A phenylalanine sits just ahead of a cluster of cysteines in a loop of the target, a double zinc ribbon protein from Lysinibacillus. Neighbouring loops and helices complete the site. All structures and outcomes described here were computed, and none was measured in an experiment.

Target sequence: MIEMKDISTMELKDLKNGLRLAKDKRMELIVKLGELVHLQLLNQKLNHDELSEISLGIASQDRLIYRYGKQITNINAASQQCSKCMQQLGENAKFCGNCGTLNPTYIDPNTVYKSCQSCSEEIHESALFCPCCGMKQGAL

Starting minibinder, 81 residues: NSLYRLYRFYRYKRMLEEYQRERGSGLIYILYVKDGNDYRVYERDSLDDILDILRDVIMKGDYPVDIYIRDGNEKIPVVAQ

Here is the predicted structure of the unmutated complex.
């Protein structure tokens, strides 16, 4: 139980700030509740027809967002510039050929991938959490 | 959209917090922020410090971000687009 302050003695500035903070906190809690319930539905720890329908919709949009994001990154890869010297980076170069700065989009060709246990998207073998759906991955 | 931005931030925060709990100390948090053709790179050894940066970035706009964790020589993608 959050203890309420004595509102009748507060100055207008503090009232406005408290109202803003309460609104922000309420929205943050709604987002947190939704994420936690969604994960329980995906893990089959909660069964509810209407909530499951909403959860499937969330999962579908997460997959679209993930795939669109990856394709946009792929298209932009040829136009990548070094963040330090602004020279064009070679395709999947590990370092900038001009200044030696690490390419932040470098993908190690030896990277091993696996399918997410929940949404089946391709993710790095070592990932503990799926970057698409947020589901924790098993050791296997 | 402010709601989607808050959702993005909370999801990444939850992933990073749980990862830190699993792996313990010694992690380096790496945030790449794409702004047009430029990348801004932030590296921090404090989860709280990188989360402050992430919140500011995500809440200002729909900037593409890539988030990695480096544990020794191992670089782990949390979000890599």

In the starting model, the binder's first helix ran from target Met27 and Val31, past Glu35, to that phenylalanine, Phe129. Its strands met target Pro104, Thr105 and His124.

## Variant 1: Y7M and Y39V

Binder Tyr7, in the first helix, only grazed target Val31, Glu35 and Asp62, while Tyr39, in the second strand, rested on target Pro104 and Thr105. Replacing both was predicted to improve binding, and this variant became the current lead. Met7 settled against Val31, Val39 kept Thr105, and binder Lys34 and Asn37 picked up target Thr73 and Ser79, although binder Arg14 lost its salt bridge to Glu35. Removing bulky rings may have let the binder seat differently, but neither substitution was tested alone.

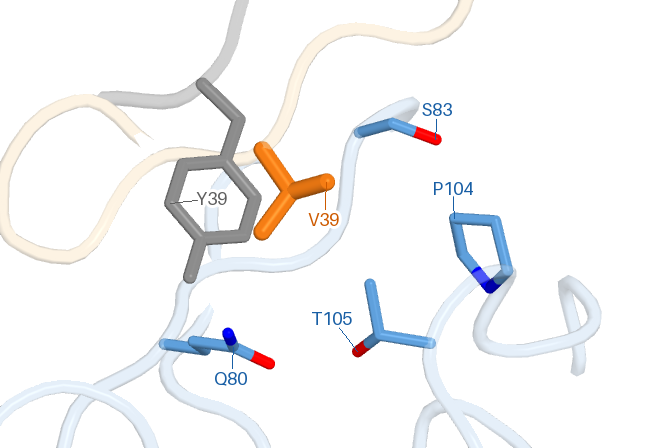
Y39V beside target Pro104 and Thr105, with the old side chain gray, the new one orange and target residues blue. The close-ups each come from a single predicted structure, whose polar contacts are dashed; the text follows the consensus of the predictions, so the two can differ.

## Variant 2: M7E and M15R

Two helix methionines were exchanged for charged residues: binder Met7, which touched target Val31, and Met15, which lay against target Phe129 and Gly134. Predicted affinity was far lower than the current lead's. The binder could not be placed reliably, so there were no new contacts to read. Burying charge against nonpolar surface is costly, and either substitution could have been responsible.

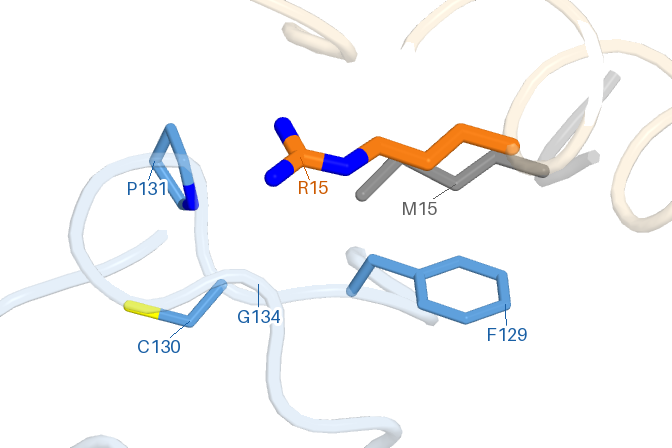
M15R with target Phe129, Cys130, Pro131 and Gly134.

## Variant 3: R14W and V79L

Binder Arg14 skimmed target Glu35, Leu36, Leu39 and Gly134 from the helix, and Val79, in the fourth strand, touched target Pro131. The pair was expected to reduce affinity and was dropped. Trp14 reached target Leu39 and Phe129, and Leu79 kept Pro131, but binder Met7 left target Val31 and Arg11 lost its hydrogen bond to the backbone of target Cys133. The indole may have nudged the helix out of position.

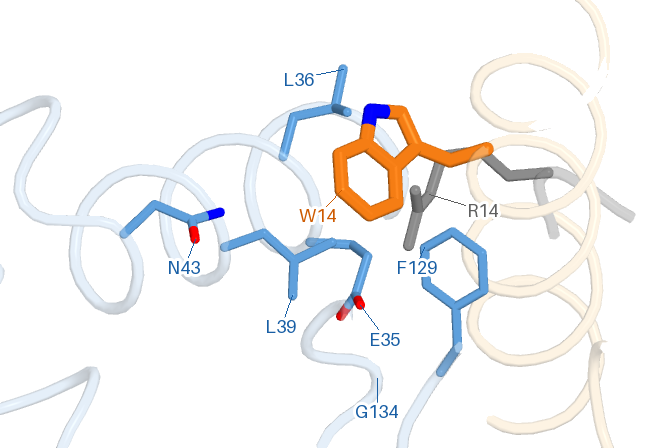
R14W among target Glu35, Leu36, Leu39 and Phe129.

## Variant 4: L6I and R11L

In the binder helix, Leu6 leaned on target Glu28, while Arg11 formed salt bridges with target Glu35 and Asp62 and hydrogen bonds to the backbone of Cys132 and Cys133. A large predicted loss followed. Ile6 still met Glu28, but Leu11 scarcely reached Glu35, and binder Val78 lost its backbone hydrogen bond to target Phe129. Losing the arginine was the likelier cause, since leucine can satisfy neither carboxylates nor carbonyls.

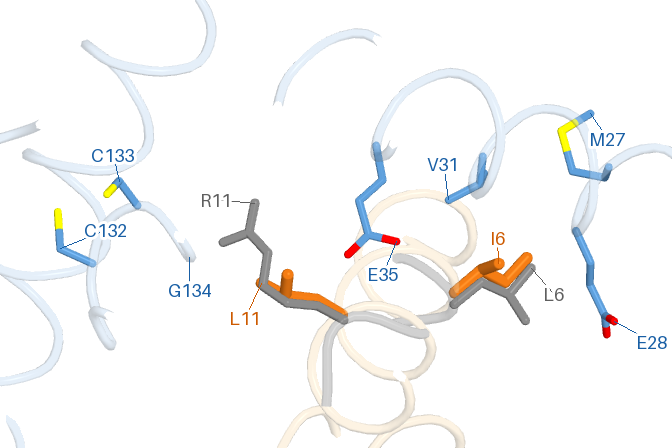
R11L and L6I with target Glu28, Glu35, Cys132 and Cys133.

## Variant 5: R14M

This substitution changed only binder Arg14, loosely placed near target Glu35 and Leu39. The variant was predicted to bind worse than the current lead. Met14 lay against Glu35, while binder Tyr32, Lys34 and Asn37 lost contacts elsewhere. A positive charge near the glutamate may have helped even without a steady salt bridge.

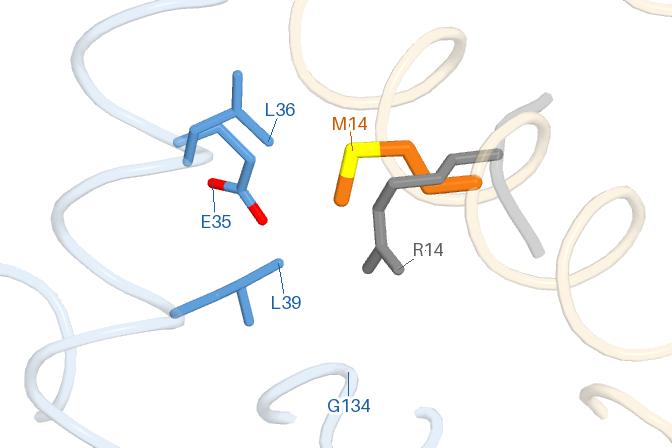
R14M beside target Glu35, Leu36, Leu39 and Gly134.

## Variant 6: M7W and R11I

Binder Met7 sat on target Val31, and Arg11 linked the target's two acidic side chains to its cysteine loop. Changing them together was predicted to impair binding severely. Trp7 covered Val31 and Glu35, and Ile11 also touched Glu35, but the arginine's polar network was gone. As in variant 4, nonpolar contact seemed a poor replacement for it, though the tryptophan may have contributed.

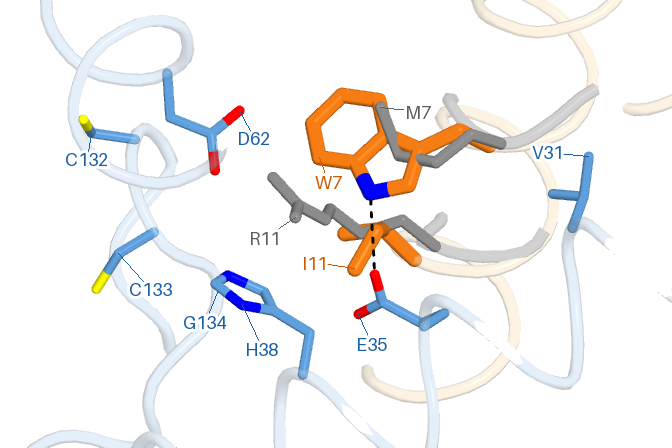
R11I and M7W with target Val31, Glu35, Asp62 and Cys133.

## Variant 7: D38R

Binder Asp38, in the second strand, made only glancing contact with target Gln81. With arginine there, predicted affinity was higher, and the variant took over as the current lead. Arg38 lay against target Met86 and formed no salt bridge. Its longer side chain probably reached surface that aspartate could not, although the reversed charge may also have mattered.

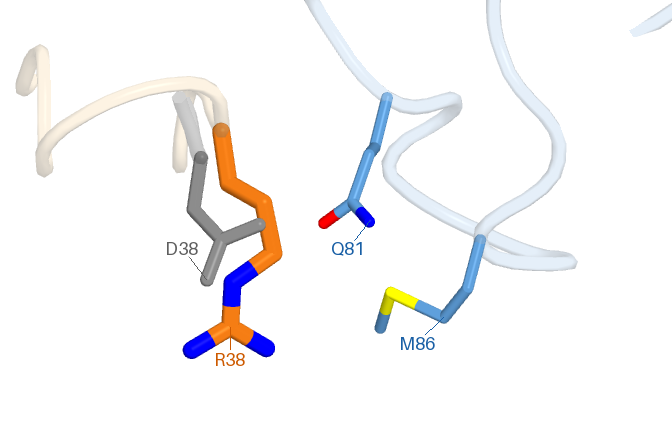
D38R near target Gln81 and Met86.

## Variant 8: R14F

In the current lead, binder Arg14 still only brushed target Glu35, Leu39 and Gly134. Phenylalanine was expected to reduce affinity sharply. Its ring nevertheless met target Lys32, Glu35 and Leu36, so the contacts alone did not explain the loss. Like tryptophan and methionine, it removed a positive charge beside Glu35, a plausible common thread.

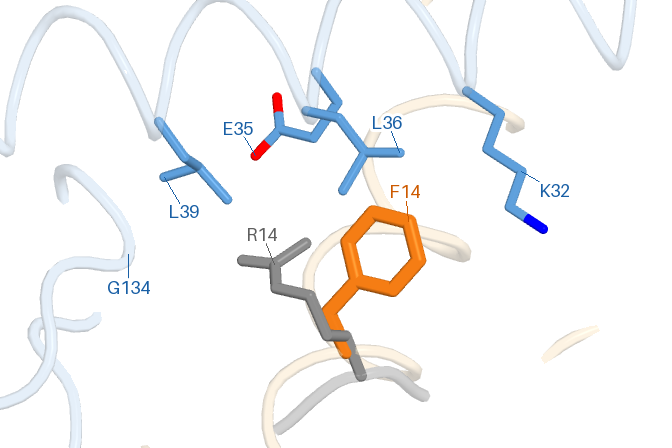
R14F with target Lys32, Glu35, Leu36 and Leu39.

## Variant 9: Y4I and Y32F

Binder Tyr4, early in the helix, rested on target Ile65, and Tyr32, in the first strand, on target Pro104. This variant was predicted to bind far worse. Phe32 kept the proline, but Ile4 found no lasting partner, and the binder's fourth strand lost backbone hydrogen bonds to target Leu128 and Phe129. Isoleucine may have been too short to anchor that end of the helix.

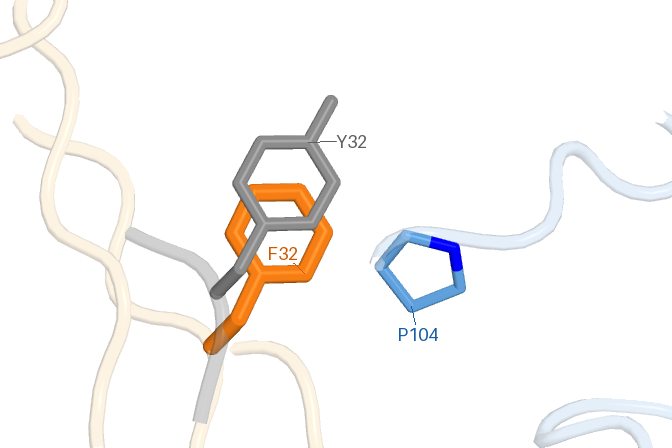
Y32F beside target Pro104.

## Variant 10: Y32F

Here the only change was removal of the hydroxyl from binder Tyr32, the residue lying on target Pro104. Predicted affinity was essentially unchanged, and the current lead kept its tyrosine. Phe32 made the same contact, suggesting that the ring sufficed and that Y4I drove the loss in variant 9.

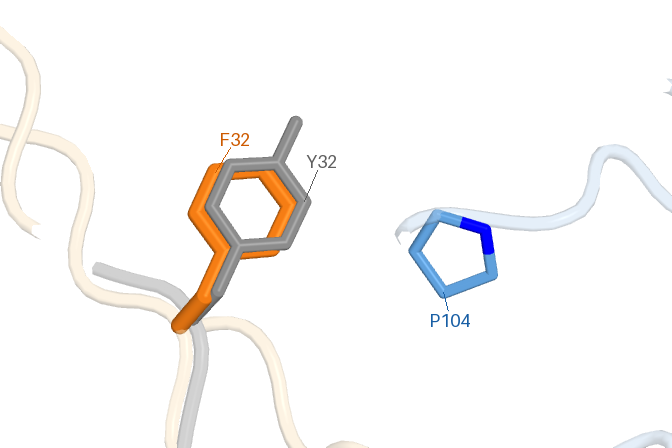
Y32F as a single substitution, with target Pro104.

## Variant 11: V78M

Binder Val78, in the fourth strand, touched target Phe129 and shared a backbone hydrogen bond with it. Methionine brought a predicted gain and entered the current lead. Met78 contacted both Leu128 and Phe129 of the target and made backbone hydrogen bonds with each. The longer, flexible side chain probably helped the strand lie closer along this hydrophobic loop.

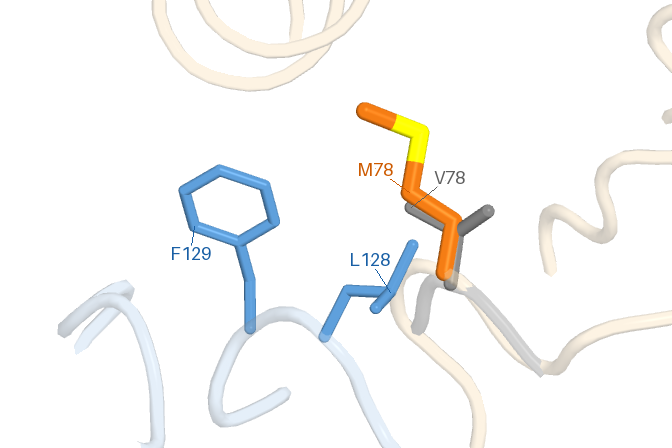
V78M with target Leu128 and Phe129.

## Variant 12: M15Q

Binder Met15 lay over target Phe129 and Gly134. The glutamine variant was predicted to bind about as well as the current lead and was not carried forward. Gln15 kept Phe129 and hydrogen-bonded to the Gly134 backbone. Similar length and a satisfied amide may have offset the lost hydrophobicity.

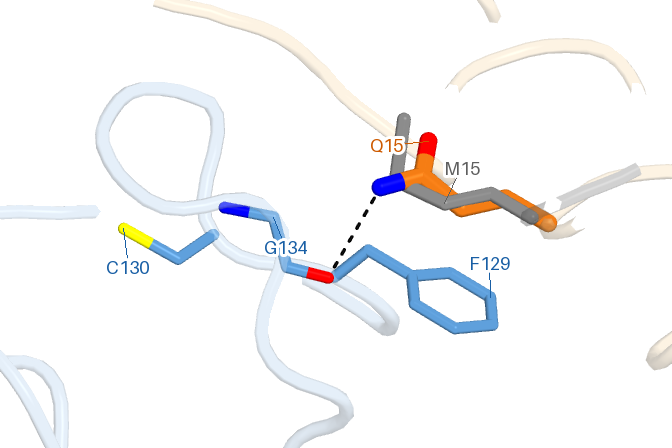
M15Q beside target Phe129, Cys130 and Gly134.

## Variant 13: L6G

Binder Leu6 now touched target Glu28 and Val31. Removing its side chain made little difference to predicted binding, and leucine stayed. Gly6 had no persistent contact with the target, which suggested that this position contributed little.

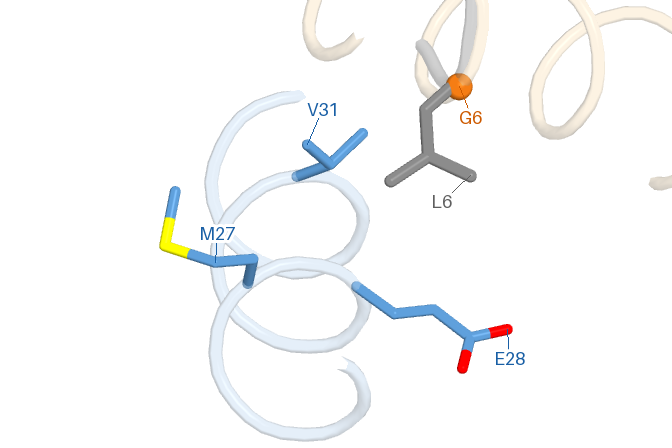
L6G near target Met27, Glu28 and Val31.

## Variant 14: Y19V and K34R

Binder Tyr19, in the helix, leaned on target Leu128, and Lys34, in the first strand, on target Thr73. Together the substitutions were expected to enhance affinity, and both joined the current lead. Val19 met target Phe129 instead, while Arg34 kept Thr73, added target Ala77 and hydrogen-bonded to Gln80. The guanidinium's reach was one plausible explanation, but its effect could not be separated from the valine's.

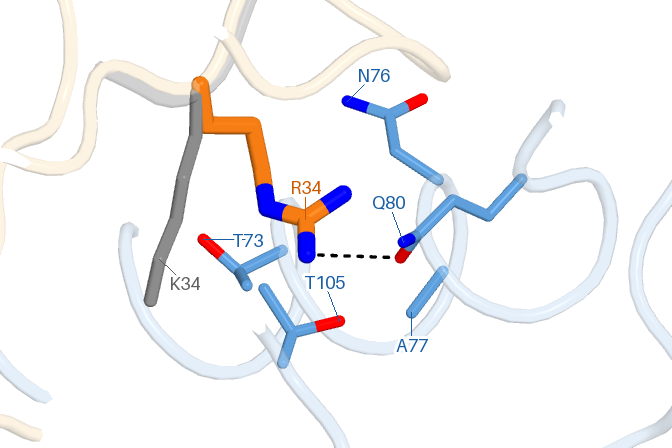
K34R with target Thr73, Ala77 and Gln80.

## Variant 15: G36H and N37L

In a binder loop, Gly36 grazed target Asn76, and Asn37 hydrogen-bonded to the backbone of target Ser79 and Gln81. Predicted affinity stayed level, so neither substitution was kept. Leu37 retained Gln81 but lost Ser79. The backbone of His36 and nearby binder residues bonded to target Gln80, while Arg34 gave up that partner, apparently an even trade.

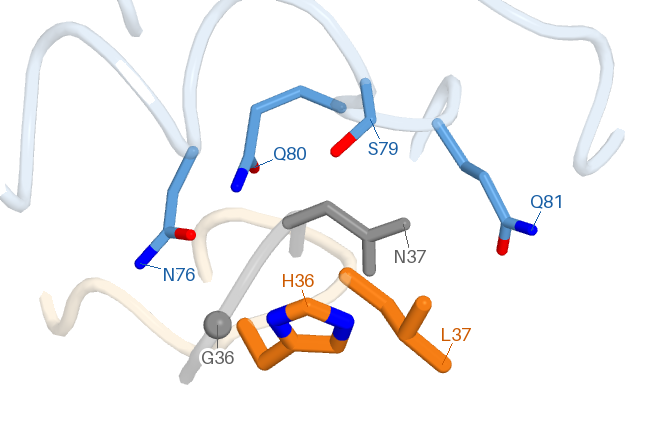
N37L and G36H with target Asn76, Ser79, Gln80 and Gln81.

## Variant 16: M15V and P64S

Binder Met15 covered target Phe129 and Gly134, whereas Pro64, in a loop, hardly reached target Thr73. The pair was predicted to impair binding. Ser64 remained marginal, Val15 kept only Phe129, and binder Met78 lost part of its hold on the target loop. Short, branched valine probably fitted less well than methionine or glutamine, though losing the proline's rigidity could also have counted.

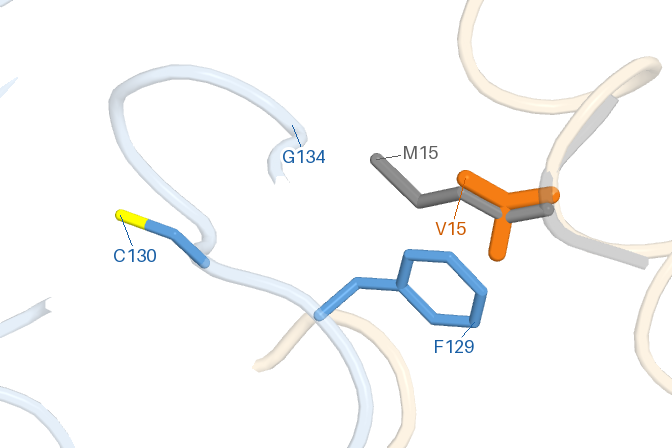
M15V beside target Phe129, Cys130 and Gly134.

## What the predictions favor

Variant 14 was the best overall and was predicted to bind far better than the start, with a confidently modelled interface. It carried Y7M, Y19V, K34R, D38R, Y39V and V78M.

Final sequence: NSLYRLMRFYRYKRMLEEVQRERGSGLIYILYVRDGNRVRVYERDSLDDILDILRDVIMKGDYPVDIYIRDGNEKIPMVAQ

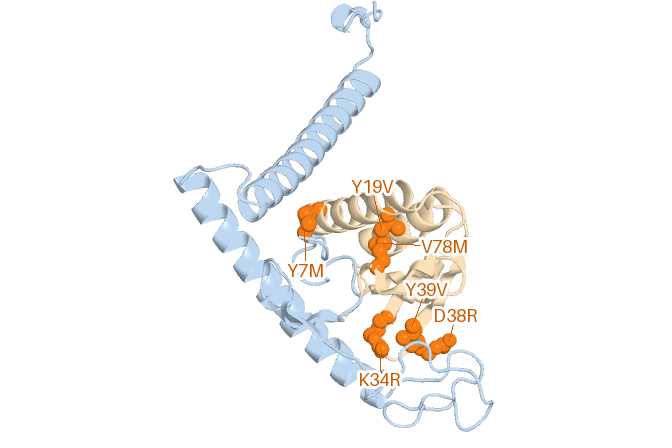
The final complex, with the target pale blue, the binder pale orange and side chains that differ from the start as orange spheres.

Along the binder helix, the predictions favored Arg11 between target Glu35, Asp62 and the cysteine loop, and Tyr4 against target Ile65, although both inferences came from paired substitutions. Arg14 outperformed every hydrophobic replacement despite its sparse contacts. Methionine suited position 7, position 15 accepted the long, uncharged methionine or glutamine, and position 6 could do without a side chain.

On the binder strands, they favored Met78 along target Leu128 and Phe129, Arg38 against target Met86 and, less certainly, Arg34 near target Gln80. Either tyrosine or phenylalanine served at position 32. The changes to avoid, by these predictions, were hydrophobic residues at 11 or 14, charges at 7 and 15 together, and probably shorter, branched side chains at 4 or 15.